Scientist: A phenylalanine on one helix of our target, p-hydroxycinnamoyl CoA hydratase/lyase, sits amid the contacts of a 92-residue minibinder.

The target sequence is: MAKKYETVLIEKSEGITWLIMNRPDKRNAMSPQLHLDMDDALDDLATDEETEILVLTGAGEEAFCAGQDIRLYFRGTEQDPKTRAKARRASNQWRWHRLSTFPKPTIAMVNGFCFGGGFTQVSACDFAIAADEAQFGLSEVNWGILPGGIVSWNVVQMMNFRDAMYYAMTGDTFDGKKAKEIGFVNLHFPKAKLKEETIKFAKKLQEKSPAALQYTKEAVRAVRFMNEPQAADYLNAKSDALKHNDKENSRQQGMKQFLDDKSYRPGLGHFKRQKAAAK

The starting binder is: MSEWLERSRERALRQLDEIVEKLRPKFDDEVEELADEVREMLKRPVDEWTDEDFVKFARFVNRLWDIEDPEVEPQVDALAFTFLEIEFSAED

Computed backbone of the complex, before any changes:
């Protein structure tokens, strides 16, 4: 029996699972229940064999995520310390840990407004693709507070220091094109084409071995915090583990396609590779 | 405890004191007692706060919102935001 959530939608098609924050009348602001639903959904989907690529997005036409729903968080938990504590732990778990360690590629499809705490789950995904019309903002400074919950750490990781400082301290918004220019997203498209282009990107990843993608994700995320001798040792062990755990035997399949593919033409510039978008 | 959490706790305490000064004439006995308890809570290090403390703070903020004072409501919103940031940043 398929799980059904109060504040989250799950849609599956062709190995792509759409995980959708579903409070569109509140600009997908994160309620206690949304944190609980997302944490459970990501835990469940981690072992779902139908999921090859995960896409995180917002329901409706207006927003990806407007941040924490402060009023509902306070009103909805005032008599229930256990539920408040569970929602806090779920929020901390799903927004970074579950997404960043998800065993398949994760894509944030930023379809609209992305404010405050909403930056965390975008940063935790492996890739981000934004609508040109999306509006991003770290508006906390306008209220005399700083971007909390690791948001400041996230933006410094994803964009250069000067852009991170500018947007955090001015509270200025930026659109999907600017988000690409400063490195916060990989790609941007007009909203009317956003879903189509996101599917196209997801299918590009689906051409690769799932084990190779998983191990590559783990390696890229780990080595950025290592010195060179640590990274070399880690990568040797990771490569050996991939060799033993590749259920599809993708090394042998890829080598056969490479050697037998009639389109193999060394030195001619590989067909289709030169015009790849922001890769 | 990180410097950020300590500064945030001190900020919340200052925000509380400013709000209480302005709204105390409108407090009933329940809100007066909550204000005192929350003030004592905010004097303790964040790692000593319990799940019951978080709910007690939430109850206090809800009672402040129930007063519906438009001149002070932005300050209550800021206090709520400061507290929520502490809560999500504290290690469980």
């Amino acid at each position: 029996m398929a799980k059904k959530y109060e504040t989250v939608l799950i849609e599956k098609s062709e190995g792509i699972t759409w995980l959708i924050m579903n409070r569109p009348d509140k600009r997908n602001a994160m309620s206690p229940q949304l944190h609980l639903d997302m944490d459970d959904a990501l835990d469940d989907l981690a072992t779902d064999e139908e999921t090859e690529i995960l896409v995180l997005t917002g329901a409706g036409e207006e927003a990806f995520c407007a941040g924490q729903d402060i009023r509902l968080y306070f009103r909805g938990t005032e008599q229930d310390p256990k539920t408040r504590a569970k929602a806090r732990r779920a929020s901390n778990q799903w927004r970074w840990h579950r997404l960043s360690t998800f065993p398949k590629p994760t894509i944030a499809m930023v379809n609209g407004f992305c404010f405050g705490g909403g930056f965390t789950q975008v940063s935790a995904c492996d890739f981000a693709i934004a609508a040109d019309e999306a509006q991003f903002g770290l508006s906390e400074v306008n209220w005399g507070i700083l971007p909390g919950g690791i948001v400041s750490w996230n933006v410094v990781q994803m964009m250069n220091f000067r852009d991170a400082m500018y947007y955090a301290m001015t509270g200025d918004t930026f659109d999907g094109k600017k988000a690409k220019e400063i490195g916060f997203v990989n790609l941007h498209f007009p909203k009317a084409k956003l879903k189509e282009e996101t599917i196209k990107f997801a299918k590009k990843l689906q051409e690769k071995s799932p084990a190779a993608l998983q191990y590559t994700k783990e390696a890229v995320r780990a080595v950025r915090f290592m010195n060179e001798p640590q990274a070399a040792d880690y990568l040797n062990a990771k490569s050996d583990a991939l060799k033993h755990n590749d259920k599809e035997n993708s090394r042998q399949q890829g080598m056969k396609q490479f050697l037998d593919d009639k389109s193999y033409r060394p030195g001619l510039g590989h067909f289709k590779r030169q015009k790849a978008a922001a890769k | 405890m990180s410097e950020w959490l300590e500064r945030s706790r001190e900020r919340a305490l200052r925000q509380l004191d400013e709000i209480v000064e302005k709204l105390r004439p409108k407090f009933d006995d329940e809100v007066e007692e909550l204000a005192d308890e929350v003030r004592e809570m905010l004097k303790r290090p964040v790692d000593e706060w319990t799940d019951e403390d978080f709910v007690k703070f939430a109850r206090f903020v809800n009672r402040l919102w129930d007063i519906e004072d438009p001149e002070v409501e932005p300050q209550v919103d800021a206090l709520a935001f400061t507290f929520l940031e502490i809560e999500f940043s504290a290690e469980d």

Colleague: That is target Phe74, enclosed by the binder's third and fourth helices, with several target arginines nearby. All structures and binding effects here are computed, not measured. Each candidate is compared with its parent, the best design so far.

Scientist: Up, down, or flat: predicted binding after Asn62 to Tyr and Phe81 to Val?

Colleague: Far down. Asn62, in helix 3, hydrogen-bonds to the target's Phe74 backbone and Glu78. Phe81, in helix 4, rests against target Ile70, Glu140 and Ile145. The candidate has no reliable placement, so its contacts cannot apportion blame.

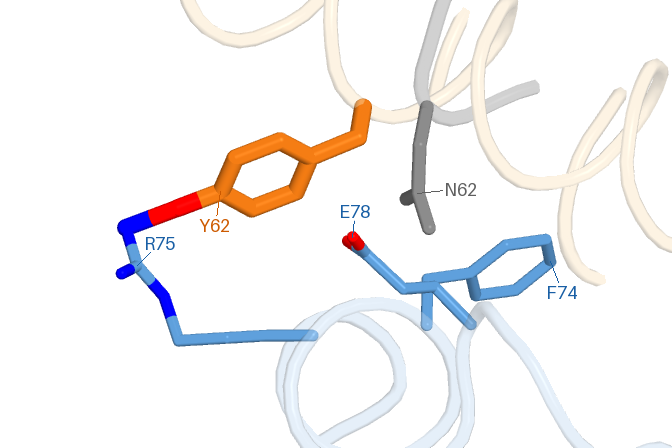
Asn62 to Tyr beside target Phe74, Arg75 and Glu78, with the old side chain gray, the new orange and target residues blue. Dashes in these pictures mark polar contacts in a single prediction; the text goes by what most predictions agree on, which may be fewer bonds.

Scientist: Any binding benefit from Arg59 to Lys with Asn62 to Phe?

Colleague: None; it's a predicted liability. Phe62 lies against target Phe74, Arg75 and Glu78, but its ring cannot make asparagine's hydrogen bonds. Lys59 only grazes Glu78, whose backbone Arg59 bonded. Either loss could matter.

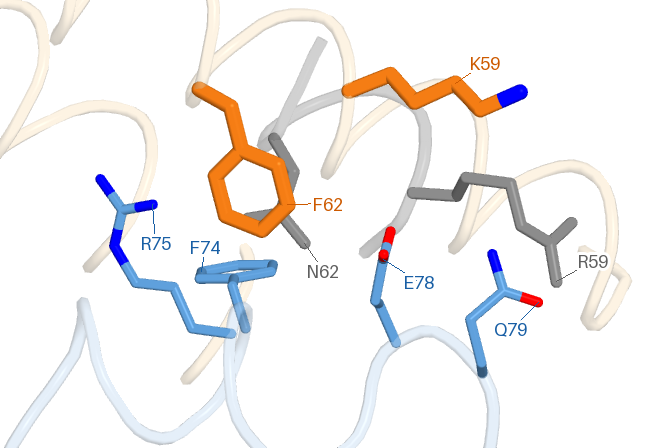
Asn62 to Phe and Arg59 to Lys near target Phe74, Arg75 and Glu78.

Scientist: Would Arg59 to His and Leu84 to Lys make the binder better?

Colleague: Probably not; it looks about unchanged. His59 still hydrogen-bonds to target Glu78. Lys84, in helix 4, gives up leucine's contact with target Phe74, keeps Ile70 and Tyr73, and hydrogen-bonds to Gln68, perhaps an even trade. The parent stays.

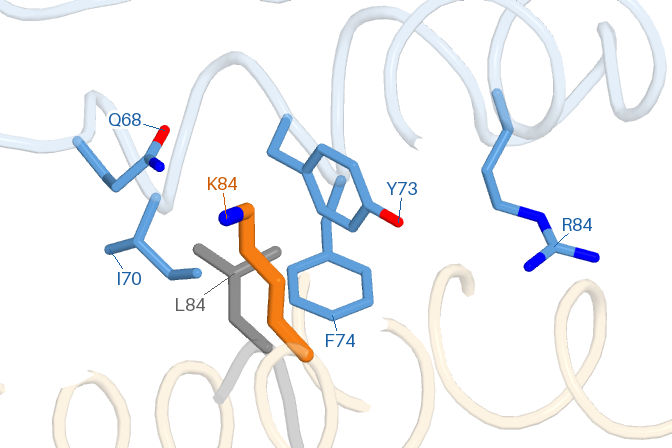
Leu84 to Lys among target Gln68, Ile70, Tyr73 and Phe74.

Scientist: Are Glu18 to Asp and Phe54 to Gly gain-of-affinity substitutions?

Colleague: Yes, together they improve predicted affinity, giving a new parent. Position 18, in helix 1, has no lasting target contact either way. Phe54, in helix 3, only brushed target Arg84 and Arg88. Removing its ring may let neighbors settle: binder Glu87 gains a hydrogen bond to target Tyr73, and Arg59 now forms a salt bridge with target Glu78. Neither substitution is tested alone.

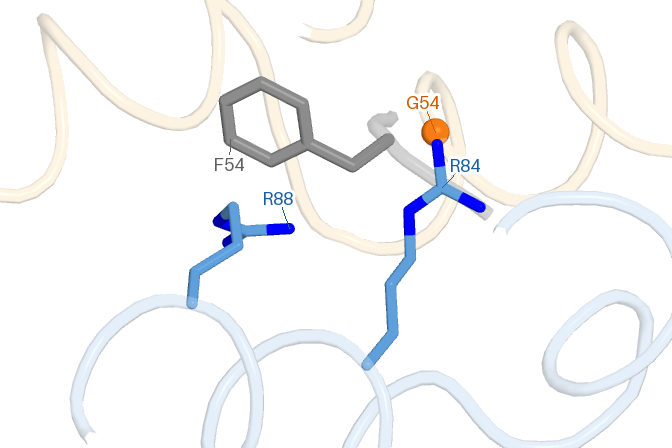
Phe54 to Gly near target Arg84 and Arg88.

Scientist: Does binding go up, down, or stay flat with Asn62 to Lys and Asp77 to Ser?

Colleague: Sharply down, in the prediction. Lys62 pairs with target Glu78 but loses the Phe74 backbone bond, while binder Arg59 loses its own pairing with Glu78. Ser77, in helix 4, is short and neutral and cannot keep aspartate's salt bridge to target Arg71.

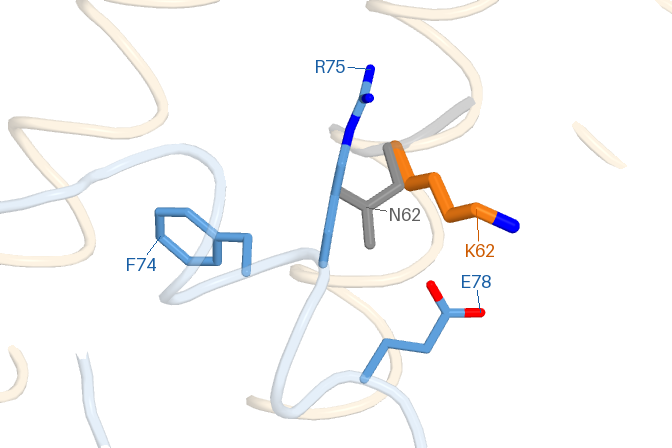
Asn62 to Lys beside target Phe74, Arg75 and Glu78.

Scientist: Any benefit from Leu84 to Phe and Glu91 to Ser?

Colleague: No predicted benefit, no harm. Phe84 touches the same target residues as leucine, suggesting room for a ring. Ser91, at the end of helix 4, trades salt bridges with target Arg88 and Arg89 for a hydrogen bond to Arg88, so those bridges may be dispensable.

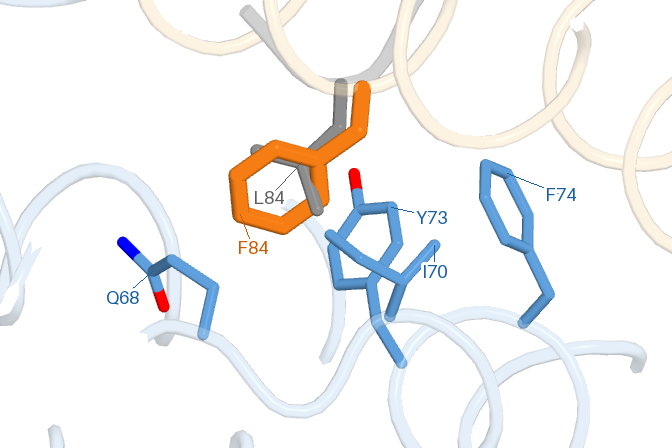
Leu84 to Phe among target Gln68, Ile70, Tyr73 and Phe74.

Scientist: Would Val61 to Ile and Glu87 to Trp improve the binder?

Colleague: Probably not; it looks much worse. Ile61, in helix 3, keeps valine's contact with target Phe74. Trp87, in helix 4, leans on target Arg88 but forfeits glutamate's salt bridges to Arg84 and Arg88 and its bond to Tyr73. Losing that charge seems the likelier cause.

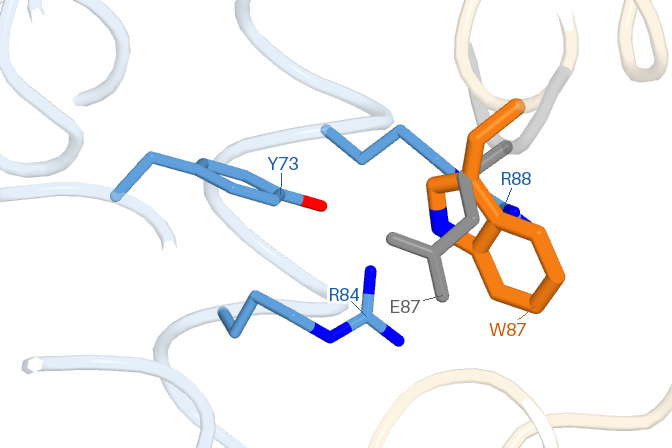
Glu87 to Trp near target Tyr73, Arg84 and Arg88.

Scientist: Do Asp51 to Asn and Glu87 to Ile gain affinity?

Colleague: No, predicted affinity falls steeply. Asn51, in helix 3, loses aspartate's contact with target Pro81, and Ile87 hardly reaches target Tyr73 or Arg88. Again, an uncharged side chain replaces the arginines' acidic partner.

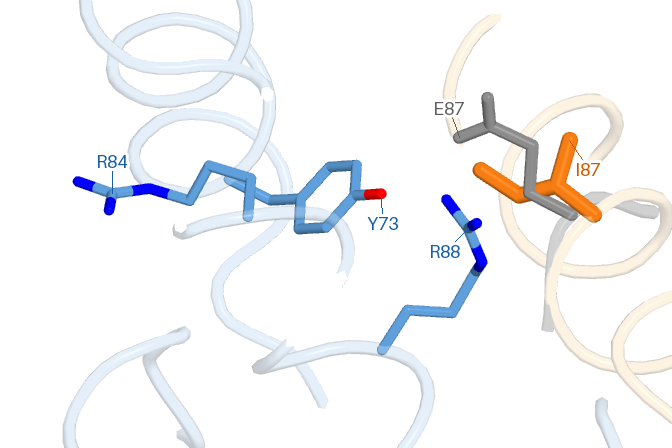
Glu87 to Ile near target Tyr73, Arg84 and Arg88.

Scientist: Up, down, or flat after Glu87 to Ile with Phe88 to Val?

Colleague: Down, as modelled, and the binder shifts position. Ile87 only skims target Ala85. Phe88, in helix 4, spanned target Gln68, Tyr73, Arg88 and Ser91; the smaller valine meets Arg88 and Arg89. Binder Phe81 also loses target Glu140 and Ile145, so the disturbance spreads.

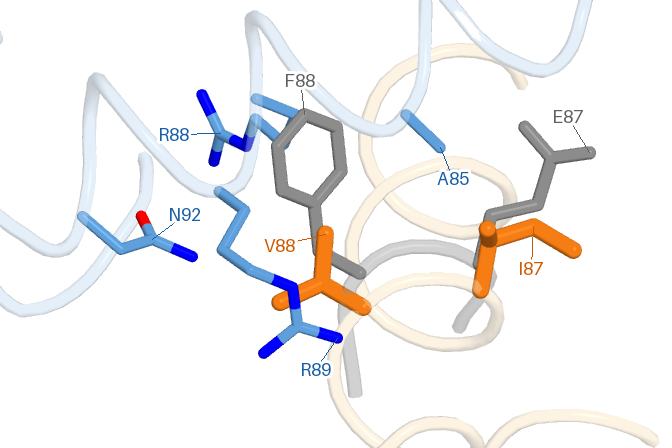
Phe88 to Val and Glu87 to Ile near target Ala85, Arg88 and Arg89, with the old binder laid onto the new pose.

Scientist: Is there a binding benefit from Asp51 to Glu and Leu84 to Met?

Colleague: Yes, a predicted benefit, and this becomes the parent. Glu51 still touches target Pro81, and Met84 keeps leucine's target partners, Gln68, Ile70, Tyr73 and Phe74. Binder Gly54 gains a backbone hydrogen bond to target Arg84. Flexible methionine may fit more snugly, but such similar contacts don't settle which substitution helps.

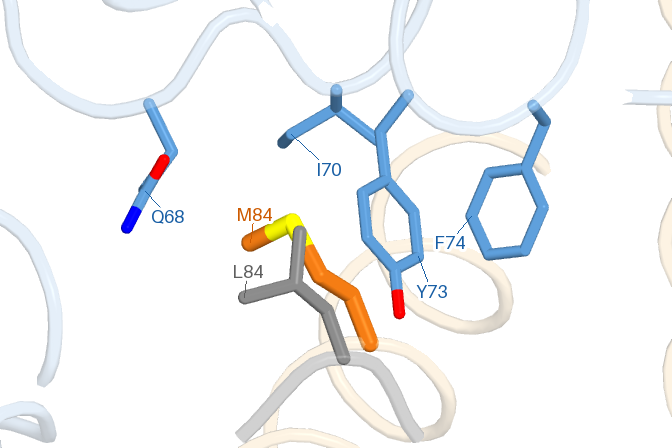
Leu84 to Met among target Gln68, Ile70, Tyr73 and Phe74.

Scientist: Would Arg11 to Leu and Glu85 to Asn make it better?

Colleague: Probably not; the prediction is essentially unchanged. Leu11, in helix 1, loses arginine's hydrogen bond to the target's Gly144 backbone but still contacts Ile145. Position 85, in helix 4, only brushes that target loop before and after.

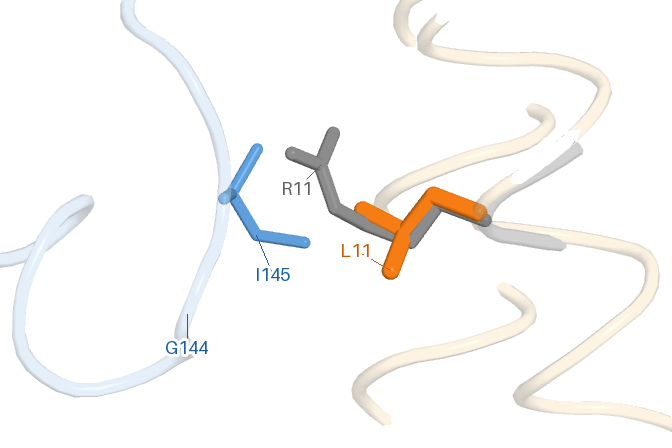
Arg11 to Leu beside target Gly144 and Ile145.

Scientist: Is Phe81 to Leu with Phe88 to Glu a gain in affinity?

Colleague: No, it reduces predicted affinity. Leu81 keeps target Ile70 and Ile145 but misses Glu140 and Trp143. Glu88 touches target Arg88 and bonds through the backbone to Asn92, yet abandons Gln68, Tyr73 and Ser91. Both replacements cover less of the target than the rings did.

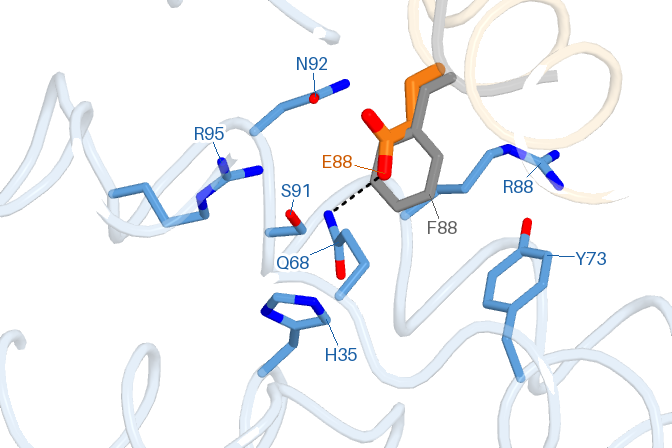
Phe88 to Glu near target Gln68, Tyr73, Arg88, Ser91 and Asn92.

Scientist: Which way does binding move with Asn62 to Tyr and Ala80 to Glu?

Colleague: Far down in the prediction, with no trustworthy pose to inspect. Ala80, in helix 4, sat against target Phe74, where a larger, charged group plausibly fits badly. But Tyr62 also removes the asparagine, so the cause stays open.

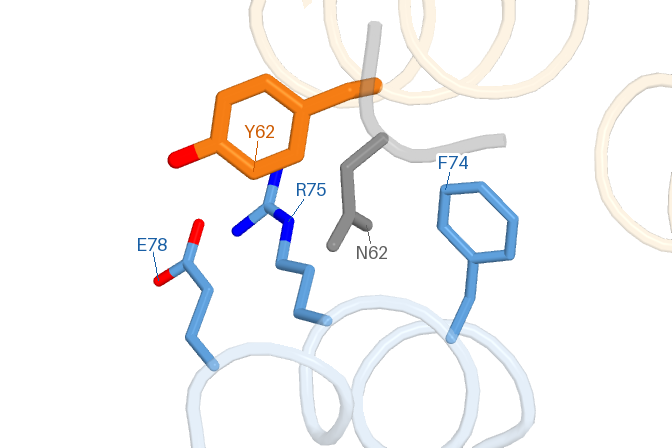
Asn62 to Tyr near target Phe74, Arg75 and Glu78.

Scientist: Anything gained from Asp36 to Arg and Glu85 to Asn?

Colleague: No benefit and no harm is predicted. Position 36, in helix 2, makes no steady contact with either charge. Asn85 just grazes target Gly148, much as glutamate did, so there seems little to lose.

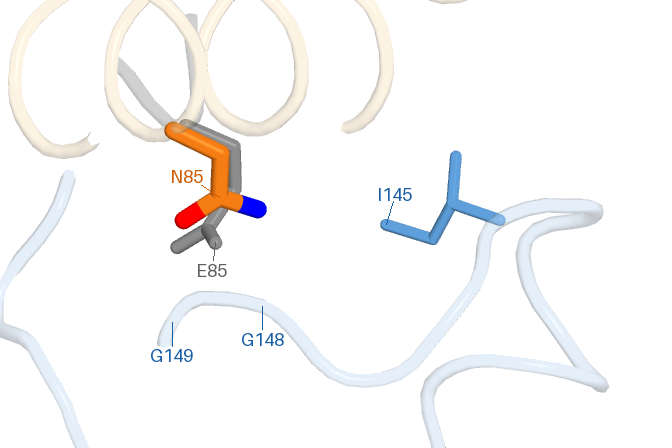
Glu85 to Asn near target Ile145, Gly148 and Gly149.

Scientist: Would Val55 to Lys and Met84 to Lys give a better binder?

Colleague: Probably not; it looks worse. Lys55, in helix 3, still touches target Pro81, while Lys84 loses target Phe74. Lysine at 84 was tolerated earlier, but then it replaced leucine and bonded to target Gln68; here that bond is absent. Added positive charge near the target's arginines may also hurt.

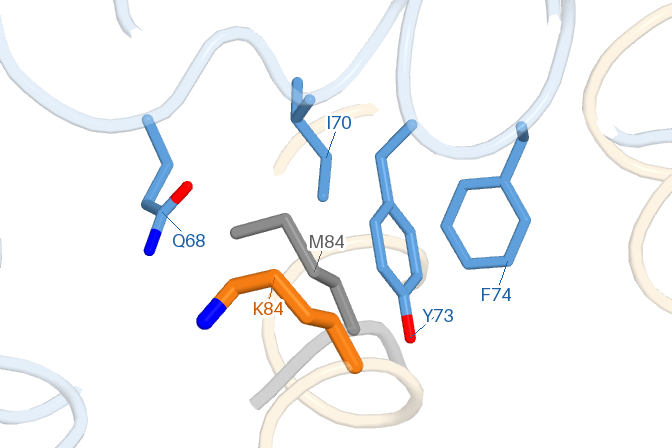
Met84 to Lys among target Gln68, Ile70, Tyr73 and Phe74.

Scientist: Do Asn62 to Tyr and Phe88 to Glu raise affinity?

Colleague: No, computed affinity drops greatly. Tyr62 hydrogen-bonds to target Arg75 but loses Phe74 and Glu78, and binder Trp65 and Asp66 both lose Arg75. Glu88 bonds to target Gln68 and Asn92, without the ring's broad packing.

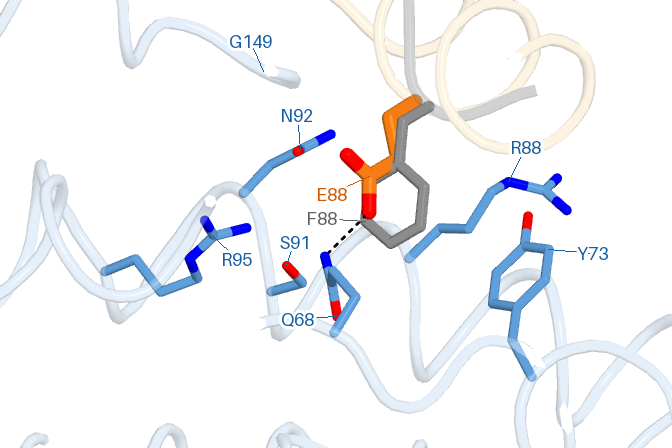
Phe88 to Glu near target Gln68, Tyr73, Arg88 and Asn92.

Scientist: Which design is best overall?

Colleague: The one carrying Glu18 to Asp, Phe54 to Gly, Asp51 to Glu and Leu84 to Met. Its predicted binding is far better than the start's, and its modelled interface is confident.

Its sequence is: MSEWLERSRERALRQLDDIVEKLRPKFDDEVEELADEVREMLKRPVDEWTEEDGVKFARFVNRLWDIEDPEVEPQVDALAFTFMEIEFSAED

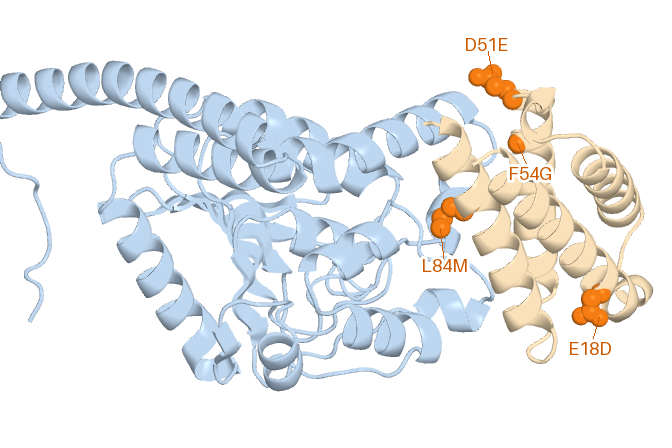
The final complex, with the target pale blue, the binder pale orange and side chains that differ from the start as orange spheres.

Scientist: So what does this target want?

Colleague: The predictions favor a hydrophobic cradle for target Phe74, built from binder Phe57, Ala58, Val61, Trp65, Ala80, Phe83 and Met84. Position 84 also accepts leucine or phenylalanine, though methionine appears in the best design. They favor aromatic rings at binder 81 and 88, and acids facing the target's arginines, notably Glu87 toward Arg84 and Arg88, and possibly Asp77 toward Arg71. Binder 62 seems to need asparagine, compact and able to hydrogen-bond to the target's Phe74 backbone. Binder 54 can do without a side chain, and 11, 36, 85 and 91 look tolerant.

Since substitutions come in pairs, individual roles remain inferences. Still, the predictions argue against larger residues at 62, hydrophobic ones at 87, and giving up the rings at 81 and 88.